Substitutions in a minibinder against nucleoside diphosphate kinase

The target was a bacterial nucleoside diphosphate kinase: MQEYAKVTFNPDLEQTLVLIKPDALKLSLTGYILSQFSEFHTQLRFAGMKVVHVTRQLAETHYAEHRGRPYFPMLIDYIMGRIHYKDLPRRRRVIAIVYCGPNAVRRIREIAGPTNPHEAREQRPGSIRALGTVVPILDAEGRIIGERYDNLVHASDSPEAAEREIKLWFKPNDIMPFMRIFPITVCERLYYLRGNQIQNNYEPGSICLLAPGDIAWESDLKLLEAIQKGEEPPEKVWIVAAKYLINEATQPLEE

The starting minibinder was: MVEKVKKRLDRYLSRIDQFRSIVEAVIAKGNRSRELMSTLESAEEIEQILIEQFDEKYGPEARQ

A model of the two together, with the target as the first chain:
């Protein structure tokens, strides 16, 4: 007999990450893009939504599979808003959205269209990316070394990619409690960062990452504990530290 | 009202300073992983953004 408290969501439900990227914001296409994902037409619902200033750490972790490619530095600058809002750093942001529903990954990708805007116009002229632009990438001598696709949106490529990306861009509290589909943990211990190591007690030169009562992705706490035990490389601590300590600045200093 | 916003700013700046000290200690031991360096840059960028947002709304003299 399974415990009902551990099965809280429909197993047919799937989630995916959408980013509305800086080129789309500059072109004032946000409303158009949101309308294409309308629940009436897609049966997909918001599970979480936030405006994010994209830091270098977030960008590089999101696109880690592209590290080493000649276009990687430009890809990072693009998602950080440094290309389309070069002289307007306070306007550099993306809109991150979690969509939930049957076949969310495939459905969102179909509406977004092919990654290459030229292909999107030819193959799916009604798709979001059909409004995008292919921009040549130049080296210091002016030679074309590749292409940047200003393609308006990011959409997770697979359910596995979606899980990684959602956990990267969102903390559990960024998602409605009844719409969370990935395991969470309510911390029962203190987790201090000192150097690149994790301790459960304060020492001078340490900083608290997580405290009793904090909600975190279960995988993040398991990673911290694995680092403590020497089962994972200590360098992985910085991804967790960024998420729970550094990337909190999505809250403006308002009044 | 400004006092509540200033307290939040000061707390975040203090956490960034603590984090910077931790990173500097790791660098001093010869560890300069890409993840560490990008995280430090991100913290400093956010620090700058928060200070600029505060100063734009309340003026830099309100930070004291």
């Amino acid at each position: 007999m399974q415990e009902y408290a551990k099965v809280t969501f429909n197993p047919d439900l799937e989630q995916t990450l959408v980013l509305i990227k800086p080129d789309a914001l500059k072109l004032s296409l946000t409303g158009y893009i949101l309308s294409q994902f309308s629940e009436f037409h897609t049966q997909l619902r918001f599970a979480g939504m936030k405006v994010v200033h994209v830091t270098r750490q977030l960008a590089e972790t999101h696109y880690a599979e592209h590290r080493g490619r000649p276009y990687f530095p430009m890809l990072i600058d693009y998602i950080m808003g440094r290309i389309h809002y070069k002289d307007l750093p306070r306007r550099r942001r993306v809109i991150a959205i979690v969509y939930c529903g049957p076949n969310a990954v495939r459905r969102i990708r179909e509406i977004a269209g092919p990654t290459n805007p030229h292909e999107a116009r030819e193959q799916r002229p009604g798709s979001i990316r059909a409004l995008g632009t292919v921009v040549p990438i130049l080296d210091a001598e002016g030679r074309i070394i590749g292409e940047r696709y200003d393609n308006l949106v990011h959409a997770s490529d697979s359910p596995e990619a979606a899980e990684r990306e959602i956990k990267l861009w969102f903390k559990p509290n960024d998602i409605m409690p009844f719409m969370r589909i990935f395991p969470i943990t309510v911390c029962e211990r203190l987790y201090y960062l000192r150097g690149n190591q994790i301790q459960n007690n304060y020492e001078p030169g340490s900083i608290c990452l997580l405290a009793p009562g904090d909600i975190a992705w279960e995988s993040d706490l398991k990673l911290l504990e694995a680092i403590q035990k020497g089962e994972e490389p200590p360098e992985k601590v910085w991804i967790v530290a960024a998420k729970y300590l550094i990337n909190e600045a999505t809250q403006p200093l308002e009044e | 009202m400004v006092e509540k916003v200033k307290k939040r700013l000061d707390r975040y700046l203090s956490r960034i300073d603590q984090f910077r000290s931790i990173v500097e200690a790791v660098i001093a031991k010869g560890n300069r992983s890409r993840e560490l360096m990008s995280t430090l840059e991100s913290a400093e960028e956010i620090e700058q953004i928060l200070i600029e947002q505060f100063d734009e709304k309340y003026g830099p003299e309100a930070r004291q």

Every structure and change in binding described here was predicted by computation rather than measured.

In the first round, the binder received lysine in place of Arg8 and glutamate in place of Asn31. According to the prediction, this made it better at holding the target. Position 8, on the first helix, only grazed the target's tail before and after. In the binder's loop, Asn31 had brushed the target's Asn196, whereas Glu31 hydrogen-bonded to both Asn196 and Trp238. A carboxylate can accept bonds from an amide and an indole, which may explain the gain, though neither substitution was tested alone. Both were carried forward.

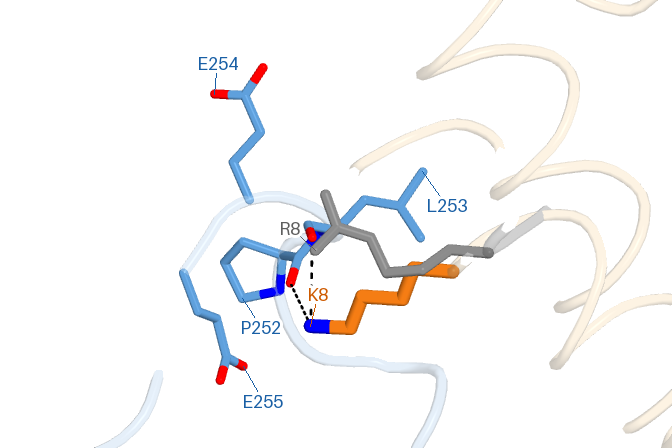
Lysine (orange) in place of the binder's Arg8 (gray), with target residues Pro252 to Glu255 in blue. Throughout, dashed lines are the polar contacts of just the one model drawn; only those that persist from model to model count as bonds in the text.

Round two put histidine in place of Tyr12 and tyrosine in place of Ser42. With these, the binder was predicted to grip far worse than the running best, and both were dropped. Tyr12 had rested against the target's Ala249 and Leu253. Ser42, on the second helix, had sat against the target's Thr55 and hydrogen-bonded to the backbone of Gln57. The variant could not be placed reliably, but so close an approach probably left little room for a ring.

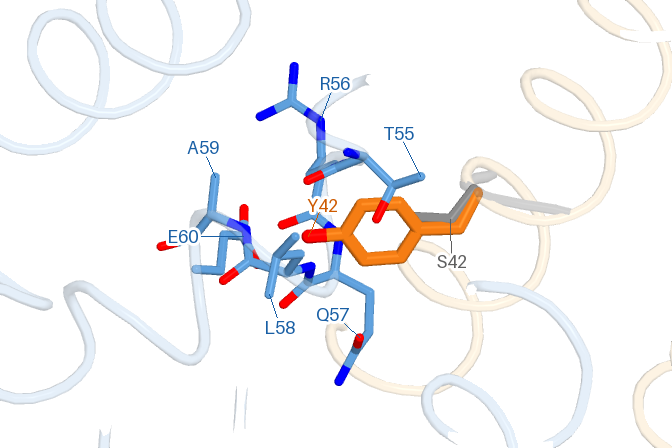
Tyrosine in place of Ser42, overlaid on the earlier pose beside target residues Thr55 to Ala59.

Round three brought tryptophan in place of Phe19 and tyrosine in place of Glu31. The pair rendered the modelled binder far less potent than the running best and was discarded. Phe19, on the first helix, had nestled among the target's Leu193, Trp238, Leu245 and Ile246. No dependable arrangement emerged. An indole may have overfilled that hydrophobic pocket, or tyrosine may have forfeited the hydrogen bonds of Glu31.

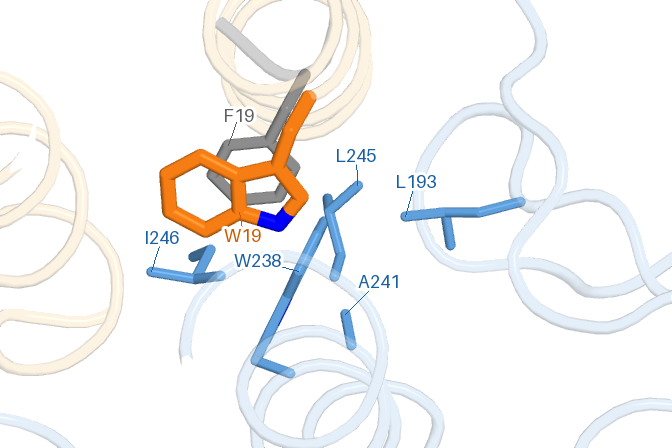
Tryptophan in place of Phe19, overlaid on the earlier pose among the target's Leu193, Trp238, Leu245 and Ile246.

Round four installed valine in place of Thr39 and glycine in place of Phe54, both on the second helix. The computed result was a far inferior binder, which was not kept. Thr39 had lightly touched the target's Gln57, Trp238, Ala242 and Ile246, and Phe54 had grazed its Leu253. Now the binder shifted, Val39 met the target's Asp174, and Gly54 had no lasting partner. Losing a hydroxyl or loosening the helix with glycine could have contributed.

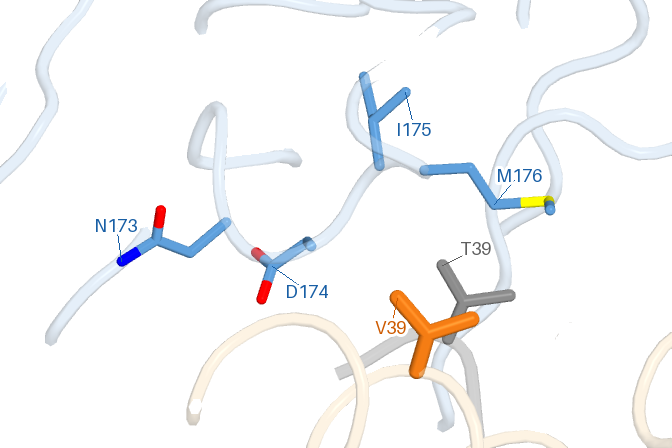
Valine in place of Thr39, with the old binder overlaid on the new pose near target residues Asn173 to Met176.

Round five tried leucine in place of Val26 and valine in place of Ser42. By the prediction, the binder became much worse at holding the target, so neither stayed. Val26, on the first helix, had lain against the target's Gly195 and Trp238. The new placement was uncertain, but leucine may have crowded that spot, and Val42 had no hydroxyl to offer the target's backbone.

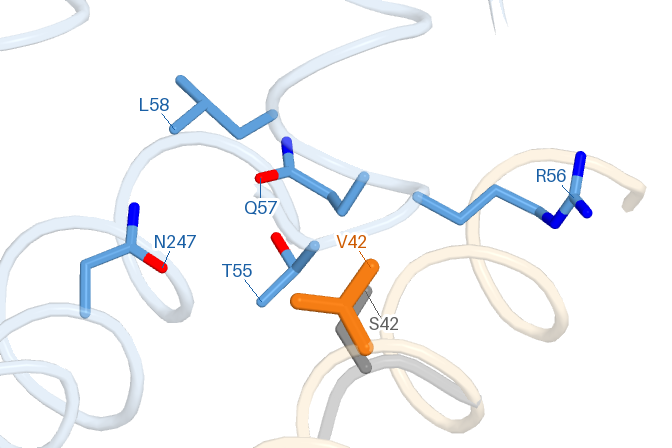
Valine in place of Ser42, overlaid on the earlier pose beside the target's Thr55 to Leu58 and Asn247.

Round six put threonine in place of Leu9 and asparagine in place of Leu36. With these, the predicted grip was far weaker, and the running best stood. Leu9, on the first helix, had covered the target's Leu253, and Leu36, on the second, its Trp238. The variant found no clear position, and polar side chains were plausibly poor partners for those greasy surfaces.

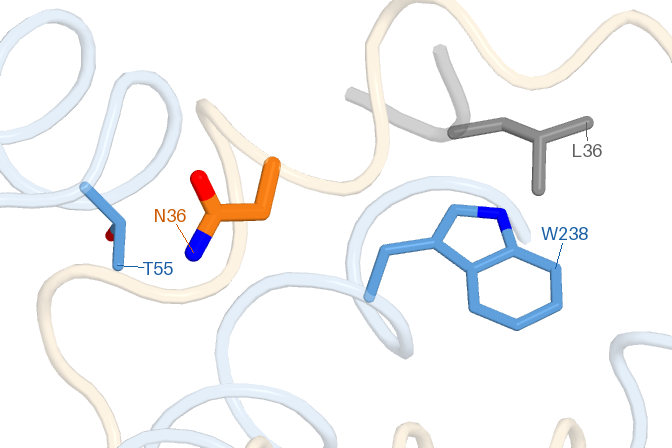
Asparagine in place of Leu36, overlaid on the earlier pose with the target's Thr55 and Trp238.

Round seven brought tryptophan in place of Thr39 and threonine in place of Ser42. They were expected to render the binder far less potent, and were set aside. The new contacts could not be trusted. Threonine preserved the hydroxyl but added a methyl where serine had fitted against the target's Thr55, while tryptophan added much more bulk a helical turn away. Either could have crowded the interface.

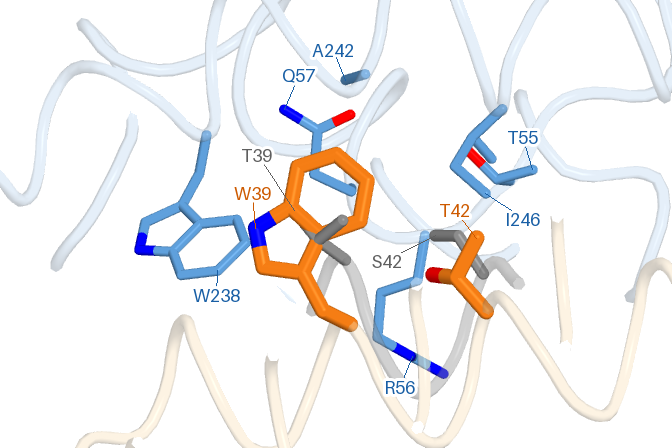
Tryptophan in place of Thr39 and threonine in place of Ser42, with the target's Thr55 to Gln57, Trp238, Ala242 and Ile246.

Round eight installed aspartate in place of both Ser33 and Glu52. The modelled binder proved far inferior, and neither was retained. In the loop, Ser33 had skimmed the target's Glu235 and Trp238, and Asp33 skimmed only Trp238. Position 52, on the second helix, stayed in faint contact with the target's Arg90. The binder moved, perhaps repelled by Glu235, but such light contacts did not explain so large a loss.

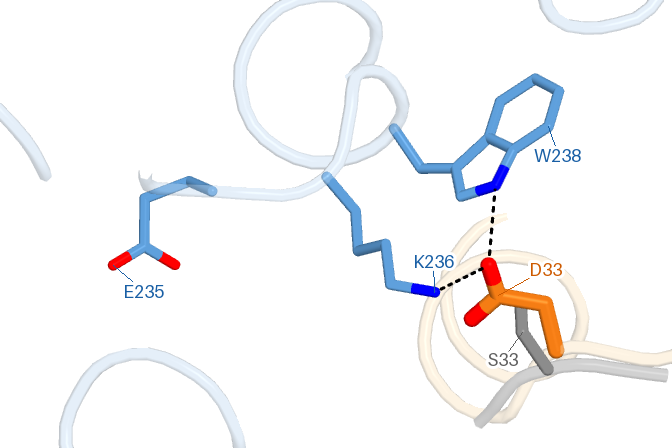
Aspartate in place of Ser33, with the target's Glu235, Lys236 and Trp238.

Round nine tried glutamine in place of Leu36 and arginine in place of Glu56. The prediction had the binder holding the target far worse, and both were rejected. Glu56, late in the second helix, had formed a salt bridge with the target's Arg90, which arginine would presumably repel. Glutamine, like asparagine earlier, offered an amide where leucine had covered the target's Trp238. There was no reliable structure to support either explanation.

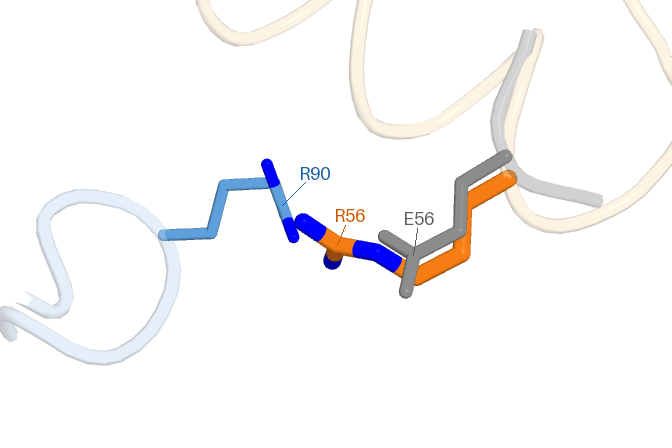
Arginine in place of Glu56, overlaid on the earlier pose beside the target's Arg90.

Round ten put proline in place of Leu9 and glutamine in place of Glu31. With them, the computed grip was much poorer, and the running best was unchanged. Where the variant sat was unresolved. Proline probably disturbed the helix where leucine had met the target's Leu253, and neutral glutamine may have accepted hydrogen bonds from the target's Asn196 and Trp238 less readily.

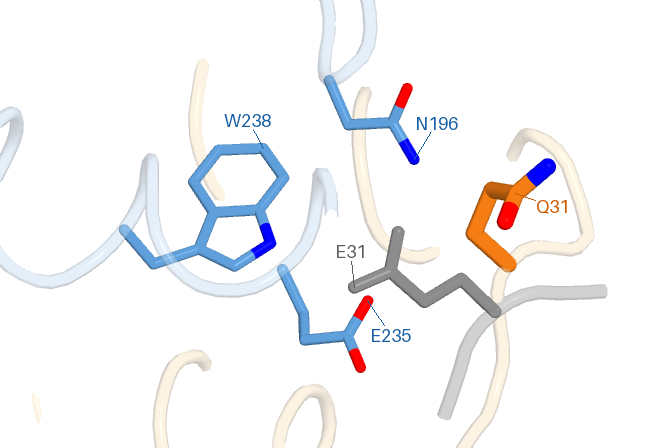
Glutamine in place of Glu31, overlaid on the earlier pose with the target's Asn196, Glu235 and Trp238.

Round eleven brought proline in place of Arg34 and leucine in place of Ala43. These were predicted to render the binder more potent, and both joined the running best. Arg34 had held a positive charge near the target's Arg67, whereas Pro34 merely brushed Arg67 and Glu60. That likely eased repulsion, and proline is often comfortable at the start of a helix, as here. Leu43 kept alanine's contact with the target's Ile246 using a larger hydrophobic side chain. Elsewhere, the binder's Arg15, Phe19 and Ile22 gained contacts with the target's Leu245 backbone, Ala241 and Trp238, respectively. The credit belonged to the pair.

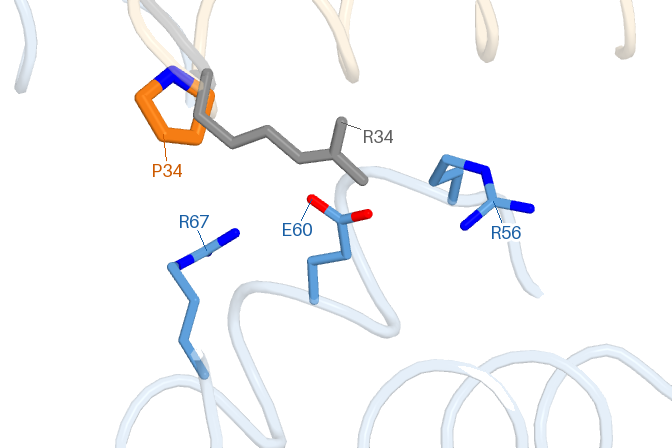
Proline in place of Arg34, with the target's Arg56, Glu60 and Arg67.

Round twelve installed alanine in place of Asp17 and aspartate in place of Glu45. The predicted result was a superior binder, which became the running best. Position 17, on the first helix, had no consistent target partner either way. Asp45, on the second, still lay against the target's His53 and hydrogen-bonded to it, but lost a salt bridge to Arg82. Meanwhile Ser42 gained a hydrogen bond to the target's Thr55, Ile49 met its Pro89, and Glu56 settled against its Arg90. The shorter acid may have let the helix seat more snugly, although helix-favoring alanine could also have helped.

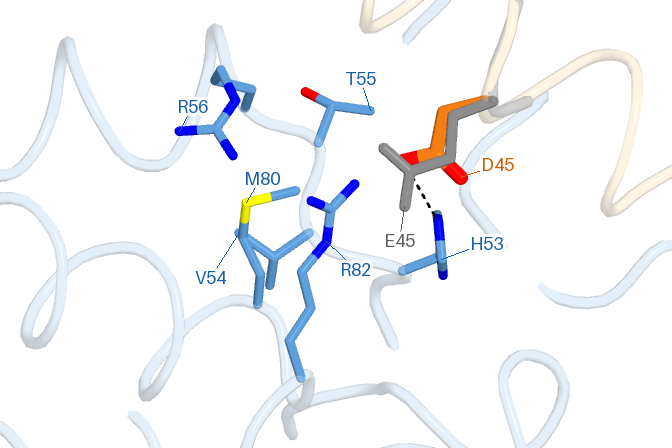
Aspartate in place of Glu45, with the target's His53 to Arg56, Met80 and Arg82.

Round thirteen tried alanine in place of Ile22 and histidine in place of Tyr58. According to the prediction, the binder held the target far worse, and neither was adopted. Ile22, on the first helix, had pressed against the target's Leu193, Gly195, Ser206, Ile207 and Trp238, a patch that alanine scarcely reached. His58, on the second helix, kept tyrosine's hydrogen bond to the target's Glu254 but not its packing. Reduced burial at either site could account for the loss.

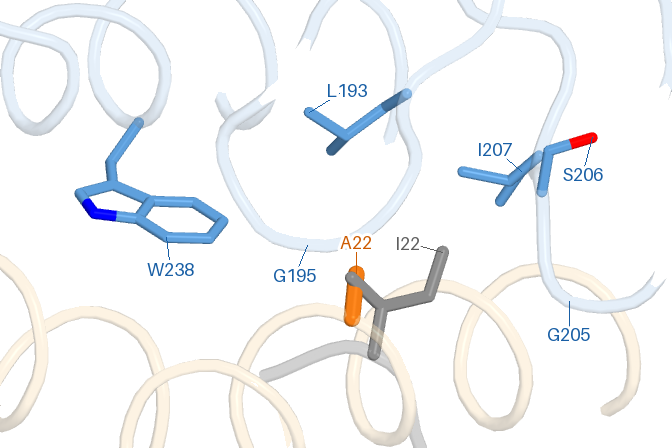
Alanine in place of Ile22, with the target's Leu193, Gly195, Ser206, Ile207 and Trp238.

Round fourteen put valine in place of Leu9 and glutamate in place of Leu50. With these, the modelled binder gripped far worse, so both leucines stayed. Val9 lost the target's Leu253, as did the binder's Val5 and Tyr12. Glu50, on the second helix, gave up leucine's light touch on the target's Ala249 and Leu253. A shorter side chain and a new charge apparently loosened the hydrophobic cluster around the target's tail.

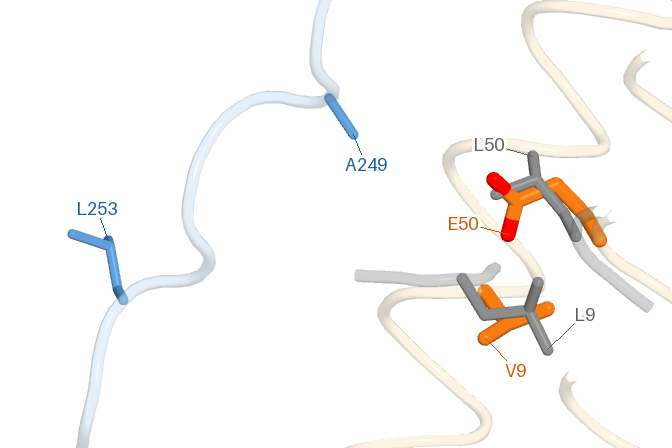
Glutamate in place of Leu50 and valine in place of Leu9, with the target's Ala249 and Leu253.

Round fifteen brought threonine in place of Lys8 and arginine in place of Gln53. They left the binder about equally potent in the prediction and were not carried forward. In the running best, Lys8 and Gln53 both lay against the target's Leu253 and hydrogen-bonded to its backbone, and Lys8 formed a salt bridge with the target's Glu255. Thr8 only grazed Leu253. However, Arg53, on the second helix, now rested on the target's Arg90 and bonded to its backbone, and the binder's Met1 reached Glu255. Gains and losses seemed to cancel.

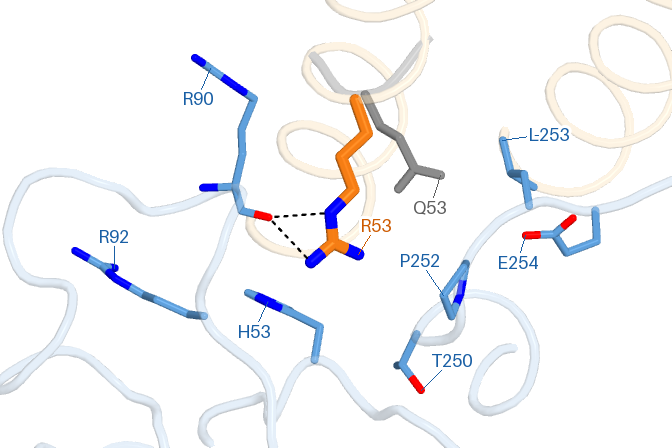
Arginine in place of Gln53, with target residues including His53, Arg90 and Leu253.

The best design overall came from round twelve. It carried Lys8, Ala17, Glu31, Pro34, Leu43 and Asp45, had a confidently modelled interface, and was predicted to bind far better than the start.

Its sequence was: MVEKVKKKLDRYLSRIAQFRSIVEAVIAKGERSPELMSTLESLEDIEQILIEQFDEKYGPEARQ

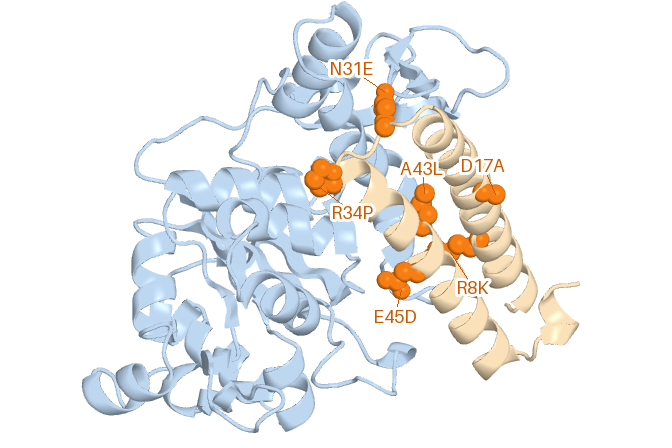
The whole final complex, with the target pale blue, the binder pale orange and side chains that differ from the start as orange spheres.

So what did this target want? The predictions favored a hydrophobic core, with the binder's Phe19, Ile22, Val26 and Leu36 around the target's Trp238, Leu43 and Ile46 on its Ile246, and Leu9, Tyr12 and Phe54 around its Leu253. Beside that core they favored a small hydroxyl side chain at binder position 42, against the target's Thr55 to Gln57. They also favored acids at binder positions 31, 45 and 56, facing the target's Asn196, His53 and Arg90 respectively, and an uncharged residue at 34.

The predictions disfavored designs that enlarged the binder's Ser42 or Phe19, replaced Thr39, trimmed Ile22 or Leu9, made its interface leucines polar, put proline or glycine within a helix, or reversed the charge of Glu56. Since substitutions always came in pairs, each preference at a single position remained an inference.